Biochemist: What surface does the binder cover on this target, an HTH MarR-type domain-containing protein?

The target sequence: MIVSPVHHNSPAEETQQLGEELRQVISAFVREVRKATGTQRNSQHETLELLEASGPLSVAELARLRGVKHQSMRLVAAELEQQQLVVRQKDPADNRAQLITLTDDARSQLAAARALRSEWIAGELHRKLDTASQEELRHGLAALRKLLDAGLQPPENHQ

The starting binder: MTMSSLISMIKSLIREAKDPETKERLEIILRVAERIYEEGGDGSDEEREFRIFYLMMLISEYL

The two are predicted to dock like this:
């Protein structure tokens, strides 16, 4: 039997192309949303979002999760404390350690920024996509949700 | 996904991690997940589901 060469449009190649396109489109979209809404991607915002998701963390833990030097993270934490966006609380498990904790004001600011981005996106969808295109987007989002759900499953057999 | 299942997965990833920096980061994520679990077990609400999703996004940068 003659072995045929792998064609550029093989199923594996098409999946690779889809993956690259997905990465490019999502990156561009996120960039445009941030630009249009003036929401900054900086050390302070990243730190607040991490604390919102994780709960209280020490400066050392924040530095490790953000991939920055401890001294840089200490400066960011001090700036946030000065702005009353975080407070320091003693760790119940280790009274020598201090945890950085969000204030209610910080939580409100994070929620307001999310609302601003969502409202801007909704406006763009209404202005620029007809009903058929919005339905196509819903199907794409459903597929992405399936992908994310599969990645969250344990590595063991789930049947 | 439950918090118990997430915790089990993180422990598996720590056991298999070859890079010390990745291992340290996963250990912090494990402590966070355990703390969230102690606050509410495997109970589910919108905020807890978001926190699980966020933790999984942090982990995915190392997969």
């Amino acid at each position: 039997m003659i072995v045929s060469p792998v064609h550029h449009n093989s199923p594996a190649e098409e999946t690779q192309q889809l993956g690259e396109e997905l990465r490019q489109v999502i990156s561009a979209f996120v960039r445009e949303v941030r630009k249009a809404t003036g929401t900054q991607r900086n050390s302070q915002h990243e730190t607040l979002e991490l604390l919102e998701a994780s709960g209280p963390l020490s400066v050392a833990e924040l530095a490790r999760l953000r991939g920055v030097k401890h001294q840089s993270m200490r400066l960011v934490a001090a700036e946030l404390e000065q702005q009353q966006l975080v407070v320091r609380q003693k760790d119940p498990a280790d009274n020598r350690a201090q945890l950085i904790t969000l204030t209610d004001d910080a939580r409100s600011q994070l929620a307001a920024a999310r609302a601003l981005r969502s409202e801007w996106i909704a406006g763009e969808l209404h202005r620029k996509l007809d009903t058929a295109s919005q339905e196509e987007l819903r199907h794409g989002l459903a597929a992405l949700r399936k992908l994310l759900d599969a990645g969250l499953q344990p590595p063991e057999n789930h049947q | 996904m439950t918090m118990s299942s997430l915790i089990s997965m993180i422990k598996s990833l720590i056991r298999e991690a070859k890079d010390p920096e990745t291992k340290e980061r996963l250990e912090i994520i494990l402590r966070v997940a355990e703390r969230i679990y102690e606050e509410g077990g495997d109970g589910s609400d919108e905020e807890r589901e978001f926190r699980i999703f966020y933790l999984m996004m942090l982990i995915s940068e190392y997969l």

Structural biologist: Mainly two helical stretches and the loop between them, from around L50 to L65 of the target, plus a patch near L148 and L152. The binder has three helices and rests chiefly on its second and third. All structures and binding outcomes here are computed, not measured.

Biochemist: Consider R25G with I29T in the binder. Does this step raise, lower or preserve binding?

Structural biologist: Lowers it, in the prediction. In helix 2, I29 lies against target L65, which the smaller, polar threonine only grazes. Position 25 has little contact either way, though glycine may weaken the helix. Either mutation could be responsible.

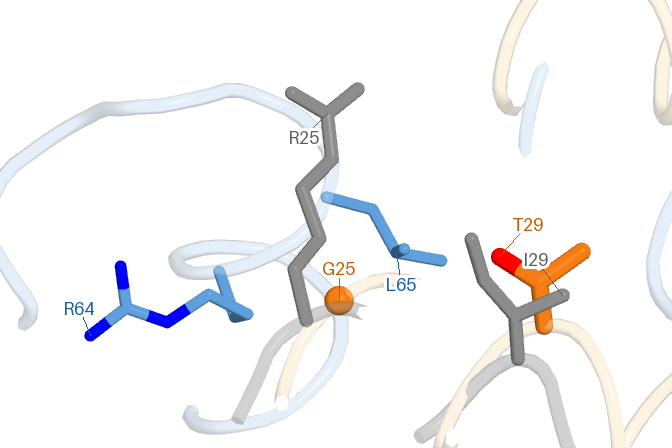
R25G and I29T near target R64 and L65, with old side chains gray, new ones orange and target residues blue. These views use one predicted model apiece and draw its polar contacts as dashes; the text goes by what most predictions agree on, which may be fewer bonds.

Biochemist: What is the expected affinity change for E24W with Y54F?

Structural biologist: A large decrease. Binder E24 forms a salt bridge with target R64, and Y54, in helix 3, rests on target L50 and A53. The variant gives up a charge and a hydroxyl, but has no reliable pose to show which matters.

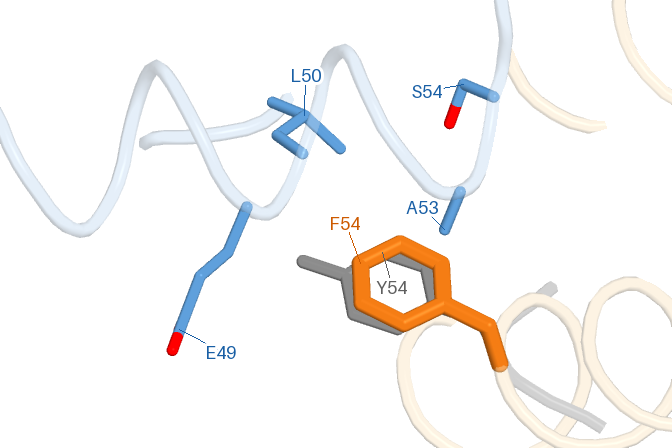
Y54F beside target E49, L50, A53 and S54.

Biochemist: Rank I28P against the reference, our best design so far. Which binds more strongly?

Structural biologist: The reference, by a wide predicted margin. I28 nestles against target E61, R64 and L65. The variant cannot be placed with confidence; proline probably disrupts helix 2 as well as removing that packing.

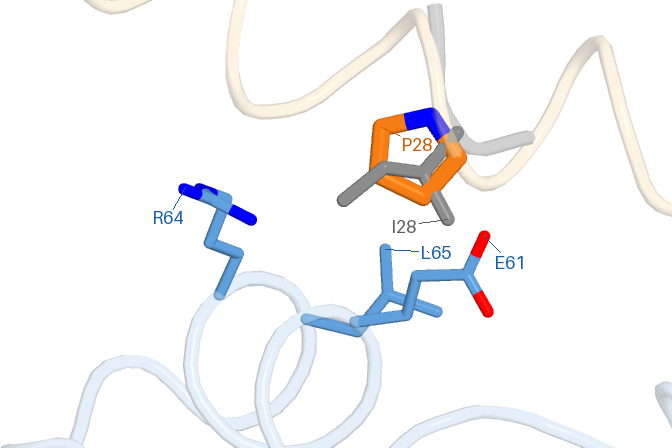
I28P, overlaid on the earlier pose, with target E61, R64 and L65.

Biochemist: Can I order F50W without worrying about losing binding?

Structural biologist: Yes, predicted binding improves. F50, in helix 3, only brushes target A53, whereas tryptophan lies against both E52 and A53. The larger ring seems to bridge a gap. This variant becomes the reference.

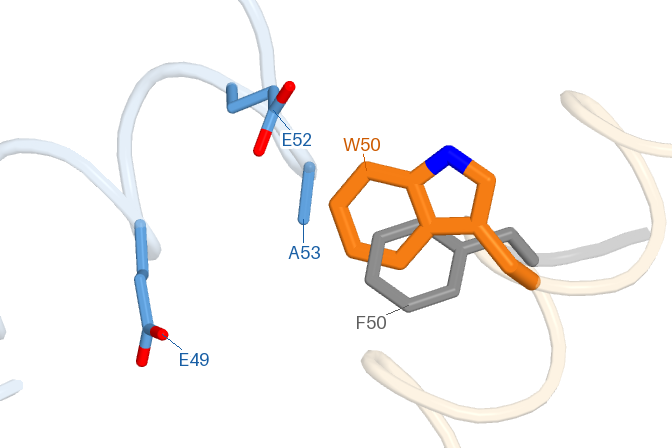
F50W beside target E49, E52 and A53.

Biochemist: Take Y54W. Does binding rise, fall or hold?

Structural biologist: It is predicted to fall sharply. Tryptophan keeps tyrosine's contacts with target L50 and A53 and adds S54, but binder W50 loses its packing on E52, and R51 its packing on A53. The extra bulk may displace its neighbors.

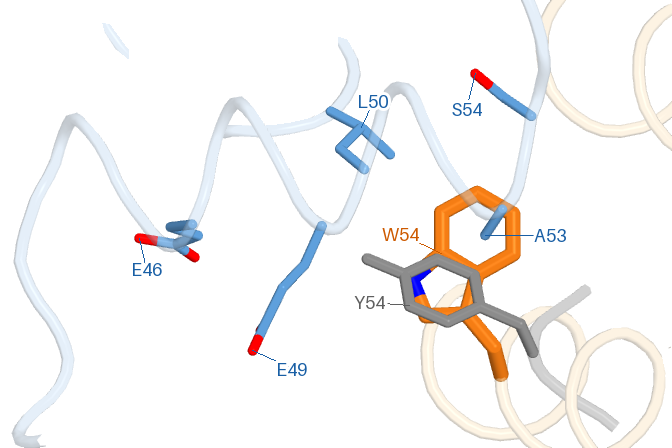
Y54W among target E46, E49, L50, A53 and S54.

Biochemist: What affinity change should I expect from V32A?

Structural biologist: A decrease. Both side chains touch target S54 from helix 2, but alanine presumably fills the space less well. Elsewhere, binder R51 gains a hydrogen bond to the backbone of target E52, while binder F53 loses contact with L148.

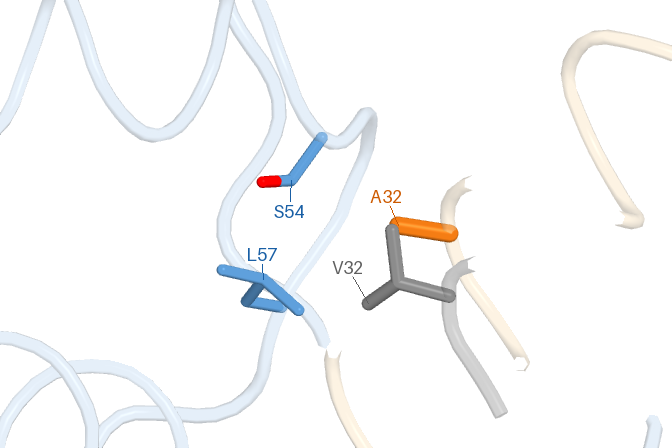
V32A near target S54 and L57.

Biochemist: Which binds more strongly, R35H with Y62W or the reference?

Structural biologist: The reference looks far stronger in the prediction. R35 hydrogen-bonds to the backbone of target S54 and P56, while binder Y62 has no consistent contact. That makes the shorter histidine my suspect, but the mutations come together and no dependable pose emerges.

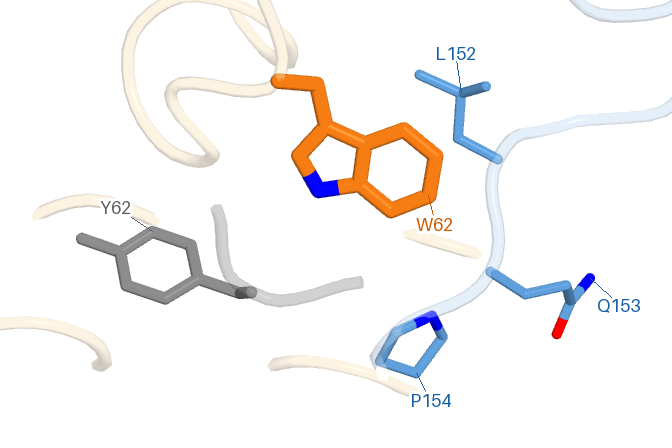
Y62W, overlaid on the earlier pose, near target L152, Q153 and P154.

Biochemist: Could I order R51F and keep binding?

Structural biologist: No, predicted binding drops steeply. From helix 3, R51 leans on target A53 and hydrogen-bonds to its backbone. Phenylalanine's ring cannot donate that bond, a plausible cause, although the variant's placement is too uncertain to tell.

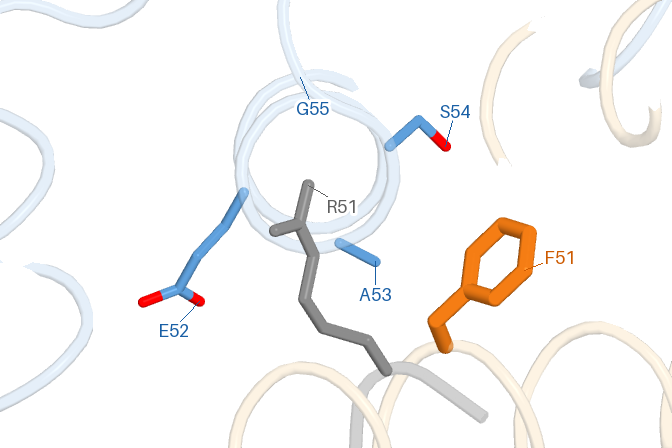
R51F, overlaid on the earlier pose, beside target E52, A53, S54 and G55.

Biochemist: Consider R25N with L55T. Is binding raised, lowered or preserved?

Structural biologist: Greatly lowered, as modelled. In the current reference, R25 hydrogen-bonds to the backbone of target L65; asparagine bonds to R64 instead. Binder position 55 loses its faint touch on S54, and W50 comes away from E52 and A53. That loss may matter, but I cannot assign it to either mutation.

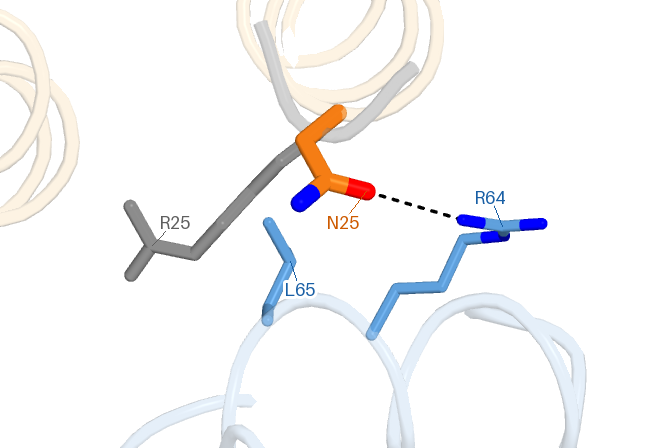
R25N beside target R64 and L65.

Biochemist: What is the expected affinity change for L63Y?

Structural biologist: None to speak of. L63, at the binder's C-terminus, has no stable contact. Tyrosine reaches target P154, but this peripheral contact apparently adds little, so leucine stays.

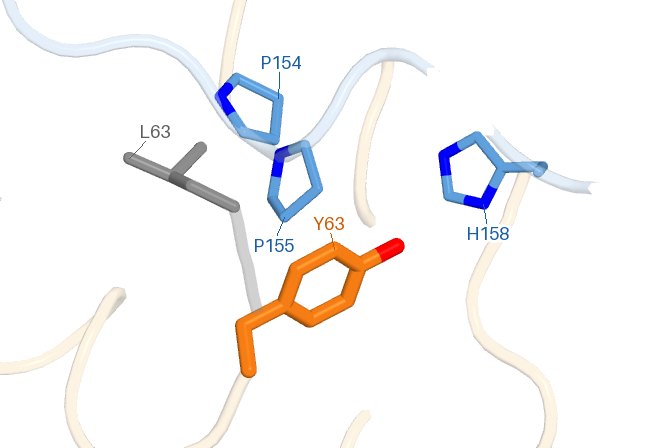
L63Y, with the earlier binder overlaid on the new pose, near target P154, P155 and H158.

Biochemist: Rank E16Q with R31K against the reference.

Structural biologist: The variant appears stronger in the prediction, and both mutations carry forward. Lysine keeps arginine's salt bridge from helix 2 to target E61, and position 16, in helix 1, has no lasting contact before or after. The contacts do not explain the gain.

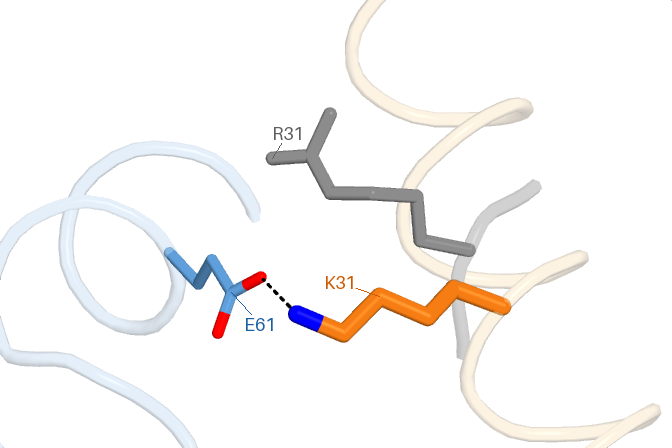
R31K beside target E61.

Biochemist: Is Y54H safe to order?

Structural biologist: No, binding is expected to drop. Tyrosine now spans target E49, L50 and A53, while the smaller, more polar histidine holds only A53. Together with the tryptophan result, this suggests a site that fits tyrosine closely.

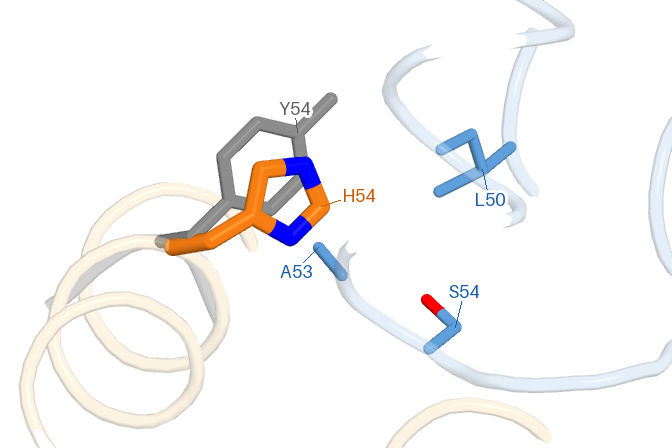
Y54H, with the earlier binder overlaid on the new pose, near target L50, A53 and S54.

Biochemist: Take M9S with L13S. Does binding go up, go down or stay level?

Structural biologist: Down, by the prediction. In helix 1, M9 rests on target L152 and Q153; serine loses both. Position 13 goes from no regular contact to grazing E156. The binder shifts, and W50 leaves E52 and A53. Replacing two hydrophobic residues may loosen the helical bundle.

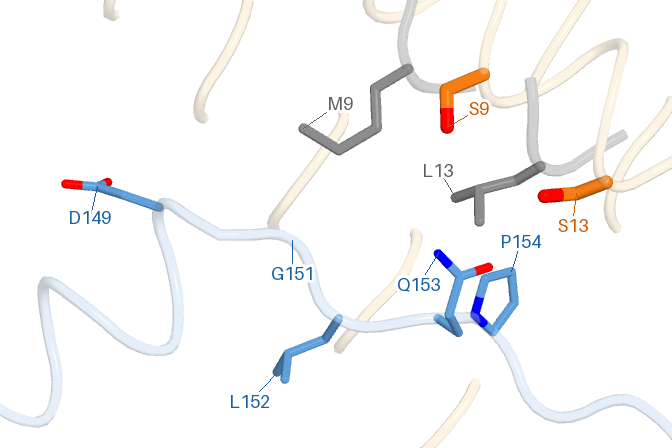
M9S and L13S near target D149, G151, L152, Q153 and P154.

Biochemist: What affinity change is expected for M9K with F53D?

Structural biologist: An increase, making this the new reference. Lysine gives up target L152 and Q153 and only skims D149, while aspartate drops F53's contact with L148. Binder R25 gains packing on target R64 as E24 loses it, and L63 settles against G151. These exchanges give no clear explanation, and neither mutation can take the credit alone.

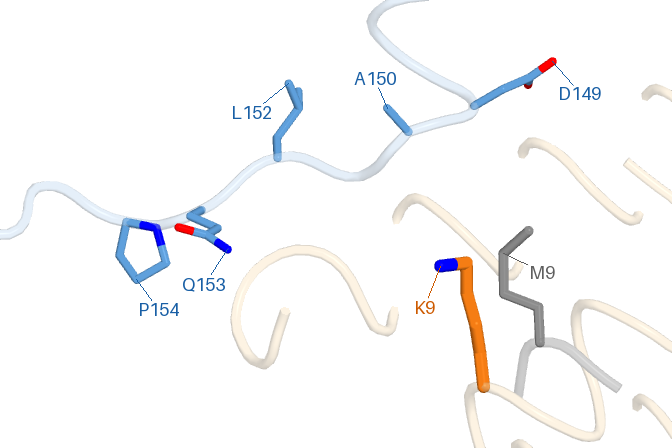
M9K near target D149, A150, L152, Q153 and P154.

Biochemist: Which binds more strongly, R35Y or the reference?

Structural biologist: The reference, by a large computed margin. Arginine lies against target P56 and hydrogen-bonds to the S54 and P56 backbone; tyrosine merely brushes S54 and G55. This single mutation suggests that the loop needs arginine's reach and hydrogen-bond donors, which also fits the histidine variant.

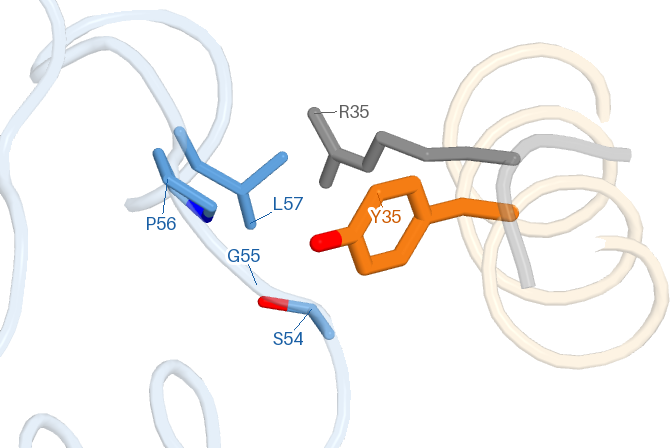
R35Y beside target S54, G55, P56 and L57.

Biochemist: Can I order K9R with I29F without losing binding?

Structural biologist: No, binding is predicted to weaken. Position 9 trades a light touch on target D149 for packing on G151. Phenylalanine still meets L65, as isoleucine does, but binder R25 loses its hydrogen bond to that residue's backbone. The ring may crowd the site, though neither mutation is tested alone.

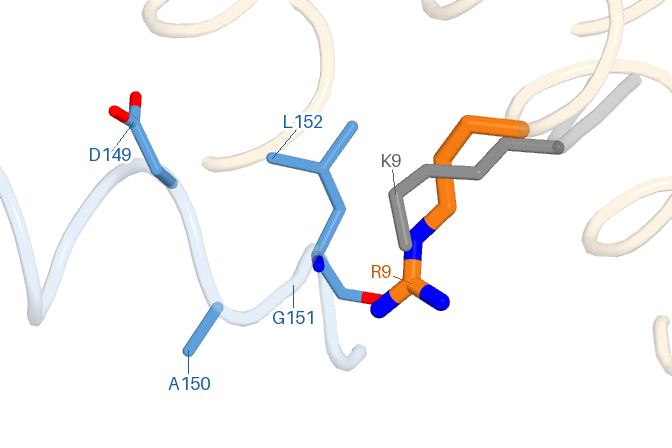
K9R near target D149, A150, G151 and L152.

Biochemist: Which design is best overall?

Structural biologist: The one carrying M9K, E16Q, R31K, F50W and F53D. Its predicted binding is far better than the starting design's, with a confidently modelled interface.

Its sequence: MTMSSLISKIKSLIRQAKDPETKERLEIILKVAERIYEEGGDGSDEEREWRIDYLMMLISEYL

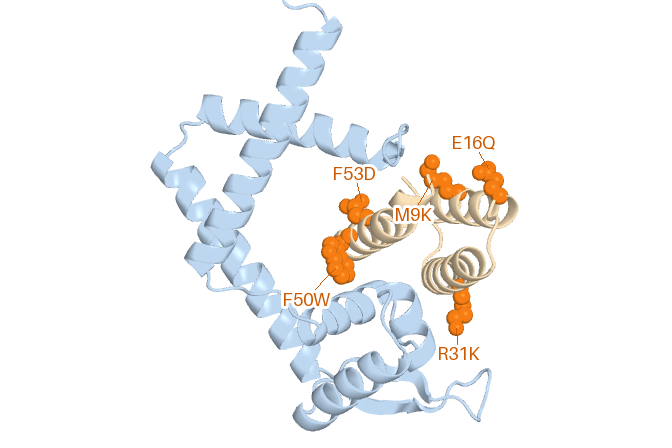
The final complex, with the target pale blue, the binder pale orange and side chains that differ from the start as orange spheres.

Biochemist: So what does this target want from a binder?

Structural biologist: On helix 2, the predictions favor aliphatic side chains: I28 and I29 against target L65, and V32 against S54. Around them, binder E24 and K31 pair with the opposite charges of target R64 and E61, though neither bridge is tested in isolation. Arginines at binder positions 25, 35 and 51 hydrogen-bond to the target's backbone, with the clearest support for 35 and 51. On helix 3, the predictions favor tryptophan at 50, over target E52 and A53, and tyrosine at 54, over E49, L50 and A53. Hydrophobic contact from binder positions 9 and 53 appears dispensable, at least with lysine and aspartate together.

They argue against proline at 28, alanine at 32, aromatic rings in place of R35 or R51, and either a larger or a smaller ring at 54.